# Design review: a nanobody against ribosomal protein uS7

The target was small ribosomal subunit protein uS7 from Thermotoga neapolitana.

Target sequence: MRRRRAERRQIPPDPVYGDVLVAKLINKVMWDGKKTIAQKIVYGAFDIIKEKMKKDPLEVFRQAVENVKPVLEVRPRRVGGATYQVPIEVQEPRRTSLAIRWIVEAARAKKGRPMKEKLAEEIMAAYNNTGTAIKKKEDTHRMAEANRAFAHYRW

Starting nanobody, numbered sequentially rather than by an antibody scheme: QVQLVESGGGLVQAGDSLRVSCAGSGFTFRLYAMGWFRQAPGKEREFVASISIIGRINYADSVRGRFTISRDNAESMMYLQMNSLKPEDTAVYYCAAERGLLFGRVKEEDVDYWGQGTQVTVSS

Backbone model:
């Protein structure tokens, strides 16, 4: 029965900026279903970005996500009893999911400050093509390049 | 079938500009670093310029500041804009593709696919 799949759920846009990408950021920041706290963190981070950069924080965030999106990653592939790290093109929606994940993980790893400040710092760094999330993208690309001899195993 | 087809070569005078193009087909163009090499009569083929998958550009010292490489992944095209041409730039220009290169320049020994070449002649 091909119509037994759950209907595709479009994540509602966030209530302040009306943006789906911001909603995805809020969901990634959220823990234990505590959406109100995640919203305060994200909107607080956006307020910091607006004040420090004097720019629309939504546009800063959108550009930061684009800067962090990877082109390639490696995945293990079993061929003839051996396992290889095979470079594979990353496509949407995974590109967006990875970029947001890396930004949030980078912010969480910072010490000694409220999460809104850490998140703002990471987003601003990514906007300028620097910071920990950008380094994660670069490391992911270096791994793919180091294994480029195995690219012919992708399908 | 993988194909790289160069075009835009010709005869020009020293100081002129020329734009050569490379059309790729039969492979996923955006996943290849692209490069230009050239071979003058009686000389070995030499690197000219390359542009990686992530847009990192490298030039040979002899062309830096005069040549500009670019790519259009949507059209599967690579270009070389050659300004201030000198008689020493006379050569057959070859398009090259190297799978999966992100950070380095295209190396001749690592090229997966070559074009047939287009002649550029710069007269005095």
């Amino acid at each position: 029965m091909r119509r037994r799949r759950a209907e595709r759920r479009q994540i509602p846009p966030d209530p302040v900026y009306g943006d789906v990408l911001v909603a995805k950021l809020i969901n990634k920041v959220m823990w234990d279903g505590k959406k109100t706290i995640a919203q305060k963190i994200v909107y607080g981070a956006f307020d910091i970005i607006k004040e420090k950069m004097k720019k629309d924080p939504l546009e800063v965030f959108r550009q930061a996500v684009e800067n962090v999106k990877p082109v390639l990653e490696v995945r293990p592939r079993r061929v003839g009893g051996a396992t290889y790290q095979v470079p594979i093109e990353v496509q949407e929606p995974r590109r967006t999911s990875l970029a947001i994940r890396w930004i949030v993980e980078a912010a969480r790893a910072k010490k000694g400050r409220p999460m809104k400040e850490k998140l703002a710092e990471e987003i601003m760094a990514a906007y300028n093509n620097t910071g920990t999330a950008i380094k994660k993208k670069e490391d992911t690309h270096r791994m793919a390049e180091a294994n480029r001899a195995f690219a012919h195993y992708r399908w | 079938q993988v194909q790289l087809v160069e075009s835009g070569g010709g005869l020009v005078q020293a100081g002129d500009s020329l734009r050569v193009s490379c059309a790729g087909s039969g492979f996923t163009f955006r996943l290849y670093a692209m490069g230009w090499f050239r071979q003058a009569p009686g000389k070995e083929r030499e690197f000219v310029a390359s542009i990686s998958i992530i847009g990192r550009i490298n030039y040979a010292d002899s062309v830096r500041g005069r040549f500009t490489i670019s790519r259009d992944n949507a059209e599967s095209m690579m270009y070389l804009q050659m300004n201030s041409l000198k008689p020493e730039d006379t050569a057959v220009y070859y398009c090259a593709a190297e799978r999966g290169l992100l950070f380095g320049r295209v190396k001749e020994e690592d090229v997966d696919y070559w074009g047939q070449g287009t002649q550029v002649t710069v007269s005095s």

Every structure and binding outcome here was a computed prediction, and none was measured.

## The CDR3 loop and the salt bridges

Step 1. Given L101V and F103M, binding was expected to be greatly diminished. In the parent sequence, binder Phe103 lay against the target's helical residues His141, Arg142 and Glu145, with a backbone hydrogen bond to Glu145, while Leu101 only grazed target Glu145 and Arg148. The variant could not be placed reliably. Losing the flat aromatic ring was a plausible cause, though the valine may have contributed.

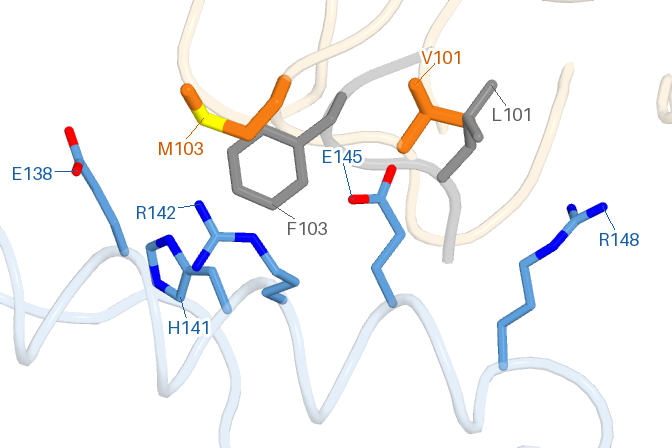
F103M and L101V near target His141, Arg142, Glu145 and Arg148, with old side chains gray, new ones orange and target residues blue. Each close-up shows one of several predicted models, with close polar atoms joined by dashes; the text follows the consensus of the predictions, so the two can differ.

Step 2. Against the target, R99N with D110Y made for an essentially unchanged binder in the prediction, and the parent sequence stayed. Binder Arg99 had rested on target Ala151, and Asp110 had formed a salt bridge with target Arg148. Asn99 and Tyr110 kept only glancing contact, which suggested that neither original interaction was indispensable.

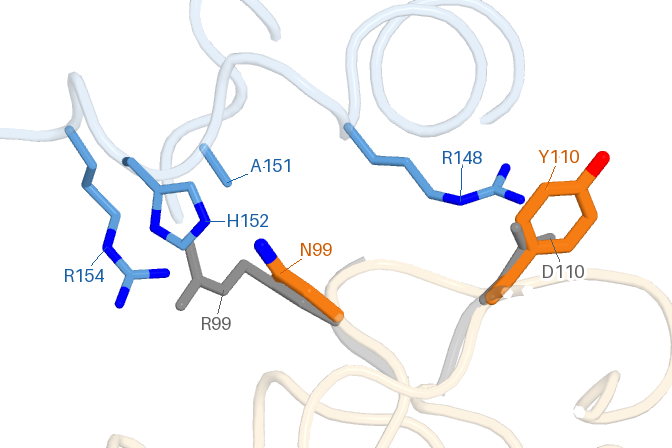
R99N and D110Y beside target Arg148, Ala151, His152 and Arg154.

Step 3. For the R99K and D110L variant, predicted binding showed a large loss relative to the parent sequence. The same contacts with target Ala151 and Arg148 were at stake, but this time no dependable binding mode emerged. The contacts did not explain why lysine and leucine fared so much worse than asparagine and tyrosine.

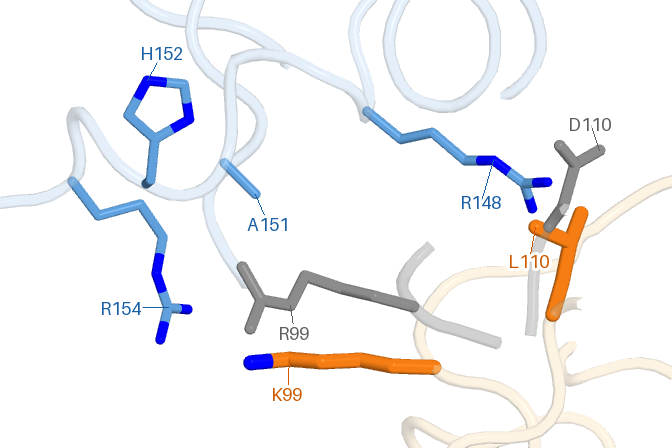
R99K and D110L with target Arg148, Ala151, His152 and Arg154.

Step 4. Were the binder to take on R30Q and R99H, the model indicated, it would suffer a severe loss of binding. Arg30 in CDR1 had paired with target Glu89, and Arg99 had met target Ala151. The variant's position was uncertain. Neutral glutamine cannot keep a salt bridge, but its effect could not be separated from that of the histidine.

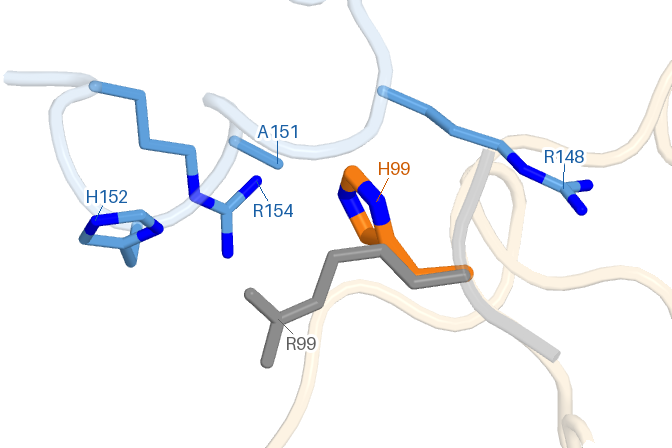
R99H near target Arg148, Ala151, His152 and Arg154.

Step 5. Modelled binding after F103L and D110G was far worse than that of the parent sequence. The substitutions removed the ring lying on target His141, Arg142 and Glu145 and the charge paired with target Arg148, leaving no convincing complex. Since Asp110 had been replaced without harm in step 2, suspicion fell more on the lost ring, although glycine might also have loosened the loop.

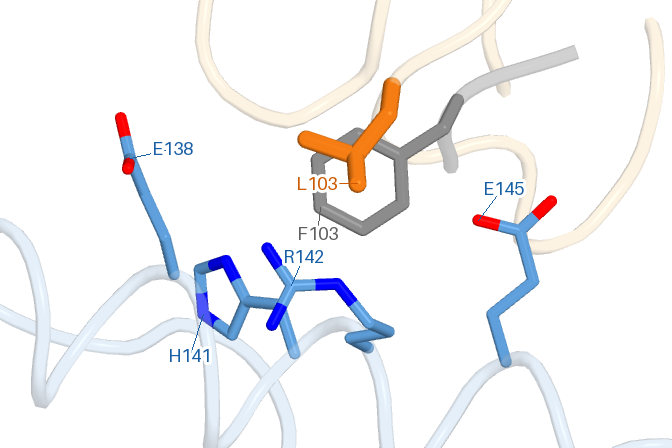
F103L facing target Glu138, His141, Arg142 and Glu145.

Step 6. The R30G and F103L substitutions badly compromised predicted affinity. The binder gave up both its salt bridge to target Glu89 and its aromatic contact with the helix, and found no settled orientation. Leucine is hydrophobic but lacks the broad face of phenylalanine, which may have mattered, though it was again not tested alone.

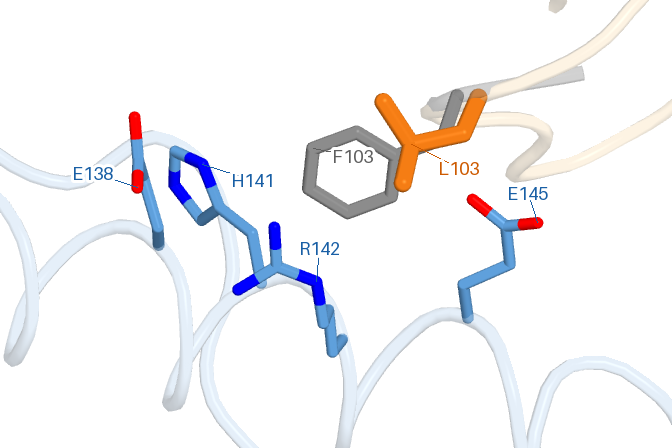
F103L, with the variant laid onto the parent sequence's pose, near target His141, Arg142 and Glu145.

Step 7. Given R99L and F103M, the model expected sharply diminished binding. Where the old side chains had met target Ala151 and the helix around His141, no trustworthy contacts could be assigned to the new ones. Every variant so far without a ring at binder position 103 had fared badly, always alongside another substitution. The starting design remained the parent sequence.

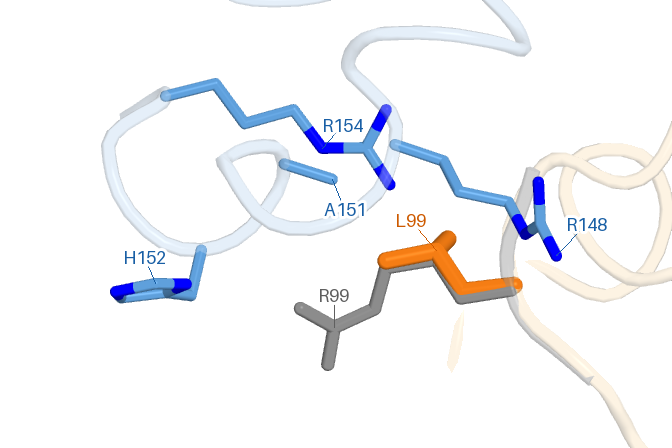
R99L, with the variant superposed on the parent sequence's pose, near target Arg148, Ala151 and Arg154.

## The target's strands and the surface near Arg148

Step 8. G100M made for a far better predicted binder and entered the parent sequence. Binder Gly100 had only brushed target Glu145 and Arg148, whereas Met100 reached the target's strand residues Leu72 and Pro87, as well as Ala151. Binder Ile53 also gained contact with Leu72, and Arg99 a backbone hydrogen bond to Arg148. The long, flexible side chain apparently filled a hydrophobic space that glycine had left empty.

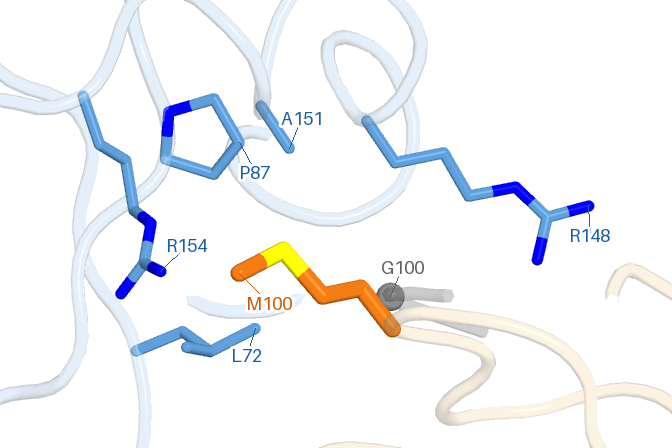
G100M among target Leu72, Pro87, Arg148, Ala151 and Arg154.

Step 9. For the L31G and L101I variant, computed binding showed a heavy loss relative to the new parent sequence. Binder Leu31 had leaned on target Glu89, and Leu101 now lay along target Arg148. The variant could not be docked with confidence. Glycine removed a contacting side chain and isoleucine moved a branch next to the backbone, and either could have spoiled the fit.

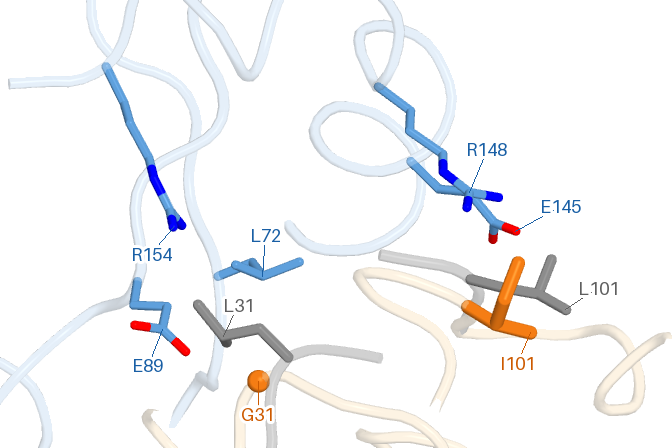
L31G and L101I with target Leu72, Glu89, Glu145 and Arg148.

Step 10. Taking on R30T and L101Y was predicted to bring a large loss of binding. Binder Arg30 had supplied the salt bridge to target Glu89, and Leu101 the contact with target Arg148, but no reliable arrangement was found for their replacements. The lost charge, the bulkier ring or both may have been responsible.

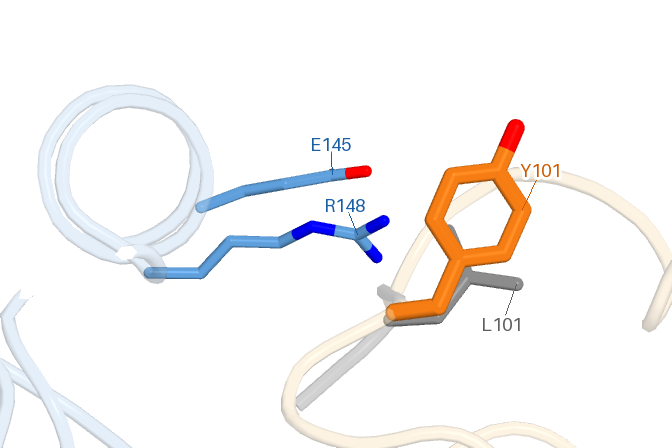
L101Y beside target Glu145 and Arg148.

## CDR3 between His141 and Ala151

Step 11. Predicted binding after R99L and F103Y was better than that of the parent sequence, and both were carried forward. Binder position 99 exchanged a backbone hydrogen bond to target Arg148 for nonpolar contact with Ala151. Tyr103 kept a ring against target His141 and Arg142 and the backbone bond to Glu145, while adding a hydrogen bond to His141. Its hydroxyl offered a likely explanation, but the gain belonged to the pair.

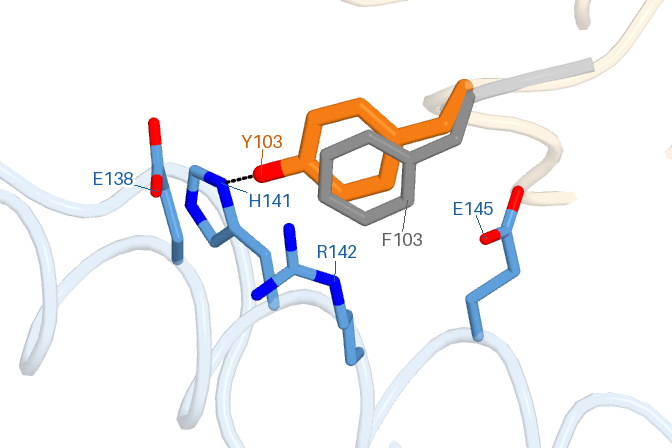
F103Y against target Glu138, His141, Arg142 and Glu145.

Step 12. The E98Q and M100E substitutions severely compromised modelled affinity. Binder Gln98 lost the salt bridge that Glu98 had made with target Arg148. Glu100 still reached target Leu72 and Pro87, but no longer Arg148 or Ala151. Placing a carboxylate against nonpolar residues probably carried a desolvation cost, although the share due to each substitution was unresolved.

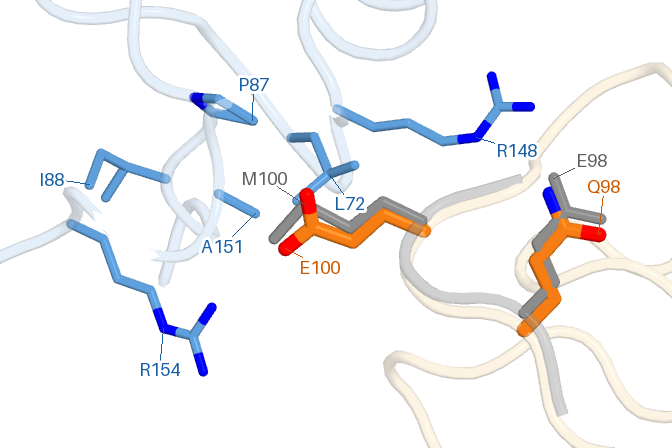
M100E and E98Q near target Leu72, Pro87, Arg148 and Ala151.

Step 13. Given Y103E alone, expected binding was greatly diminished. Binder Tyr103 had covered target His141 and Arg142 and formed hydrogen bonds with His141 and Glu145. Glu103 merely skimmed Glu145, and binder Met100 lost contact with target Arg148. This isolated the importance of position 103, where glutamate offered no ring and may have been repelled by target Glu138 and Glu145.

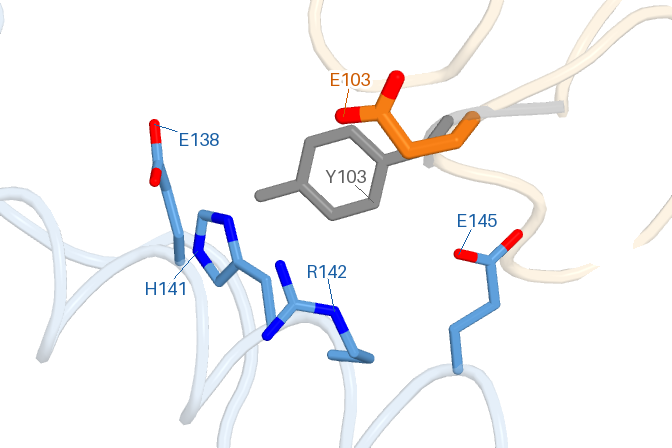
Y103E opposite target Glu138, His141, Arg142 and Glu145.

Step 14. L99W with D110Y made for a far worse binder in the model. Like leucine, binder Trp99 contacted target Ala151, and it added backbone hydrogen bonding with Arg148. Binder Asp110 had been only marginally in touch with Arg148 in this parent sequence, and Tyr110 made no lasting contact. These changes did not account for the loss, though two bulky rings may have strained the loop.

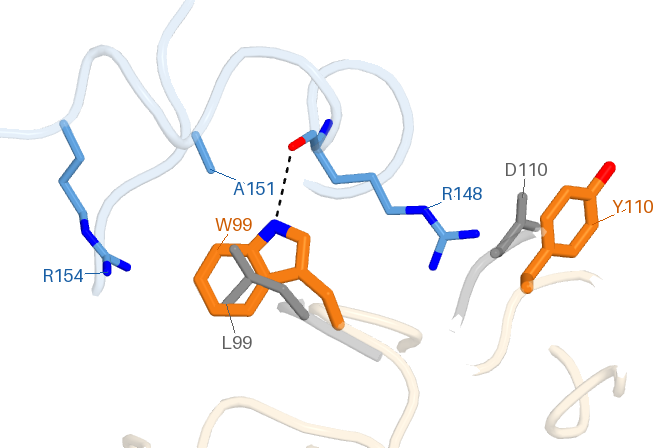
L99W and D110Y around target Arg148, Ala151 and Arg154.

Step 15. For the L99K and Y103F variant, the predicted result was a loss of binding relative to the parent sequence. Binder Lys99 traded contact with target Ala151 for a backbone hydrogen bond to Arg148. Phe103 still lay on the helix but lacked the hydrogen bond to target His141. This roughly reversed step 11 and supported the leucine and tyrosine pair without separating their contributions.

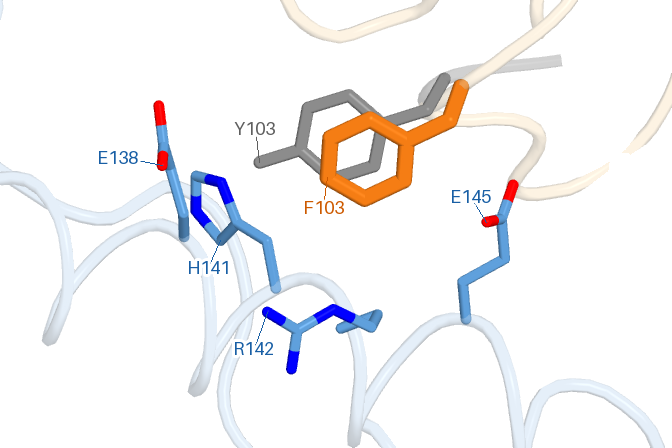
Y103F alongside target Glu138, His141, Arg142 and Glu145.

## The charged contacts and the Leu72 patch

Step 16. Were the binder to adopt R30P and E98Q, the model indicated, it would bind less well. Binder Arg30 had lain against target Glu89 and paired with its charge, whereas Pro30 made no persistent contact. Gln98 again kept only a faint contact with target Arg148. Either lost salt bridge could have mattered, as could proline's constraint on the CDR1 backbone.

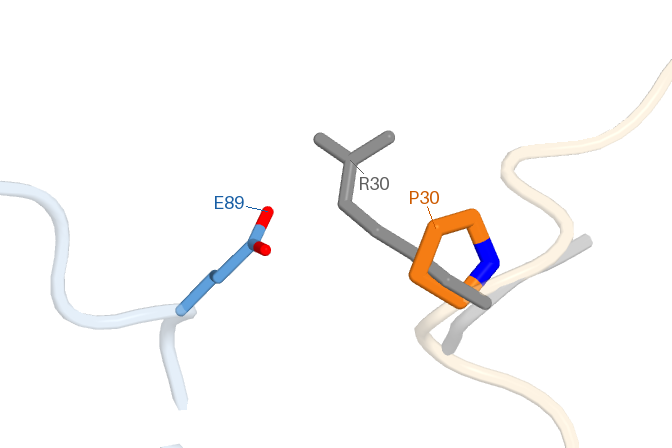
R30P next to target Glu89.

Step 17. Computed binding after M100L was far worse than that of the parent sequence. Binder Leu100 retained contact with target Leu72, Pro87 and Arg148 but lost Ala151. Hydrophobicity alone was evidently insufficient, and the site seemed to need the reach and flexibility of unbranched methionine.

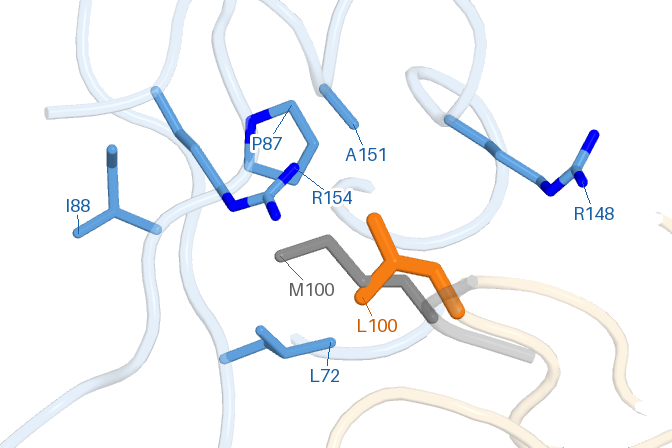
M100L among target Leu72, Pro87, Arg148 and Ala151.

Step 18. The E98T and G104L substitutions boosted predicted affinity, and both were kept. Binder Gly104 had scarcely met target Glu145, whereas Leu104 settled against it and formed a backbone hydrogen bond to it. Thr98 gave up the salt bridge to target Arg148, and binder Leu101 replaced Met100 against that arginine. The Glu98 bridge was therefore dispensable in this setting. The new Glu145 contacts plausibly drove the gain, but neither substitution was tested alone.

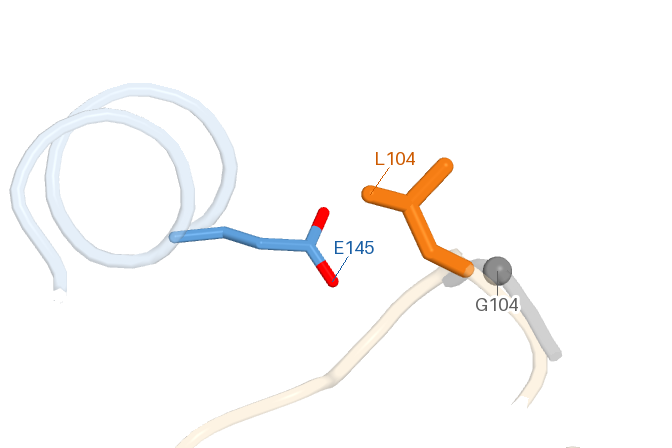
G104L beside target Glu145.

## The whole interface

The best design carried E98T, R99L, G100M, F103Y and G104L. It was predicted to bind far better than the starting nanobody, with a confidently modelled interface.

Final sequence: QVQLVESGGGLVQAGDSLRVSCAGSGFTFRLYAMGWFRQAPGKEREFVASISIIGRINYADSVRGRFTISRDNAESMMYLQMNSLKPEDTAVYYCAATLMLLYLRVKEEDVDYWGQGTQVTVSS

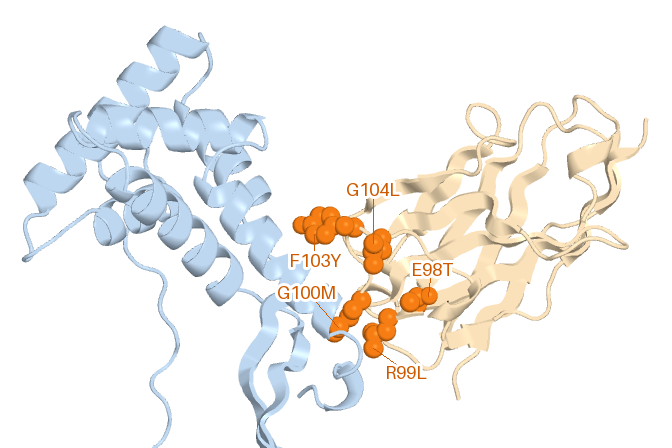
The final complex, with the target pale blue, the binder pale orange and side chains that differ from the start as orange spheres.

The predictions favored a largely hydrophobic CDR3 spanning the target's strands and helix, with the clearest evidence at binder positions 100 and 103. Methionine at 100 reached target Leu72, Pro87 and Ala151 together. At 103 the preference was for an aromatic ring over target His141 and Arg142, with tyrosine adding a hydrogen bond.

Around these, the favored design placed binder Leu99 on target Ala151 and Leu101 on target Arg148, while Leu102, Tyr103 and Leu104 held target Glu145 through backbone hydrogen bonds. Binder Ile53 and Ile54 covered target Leu72 and Val71, though they, like Leu102, were never varied. Binder Arg30 and Leu31 appeared worth keeping opposite target Glu89, since every paired substitution involving either fared worse. The acidic partners of target Arg148 looked more negotiable, although binder Asp110 formed a salt bridge with it in the final model.

The predictions argued against glycine or leucine at binder position 100 and glutamate at 103. Less directly, they disfavored glutamate at 100, nonaromatic hydrophobic residues at 103, replacement of Leu101, and large rings at 99 and 110 together.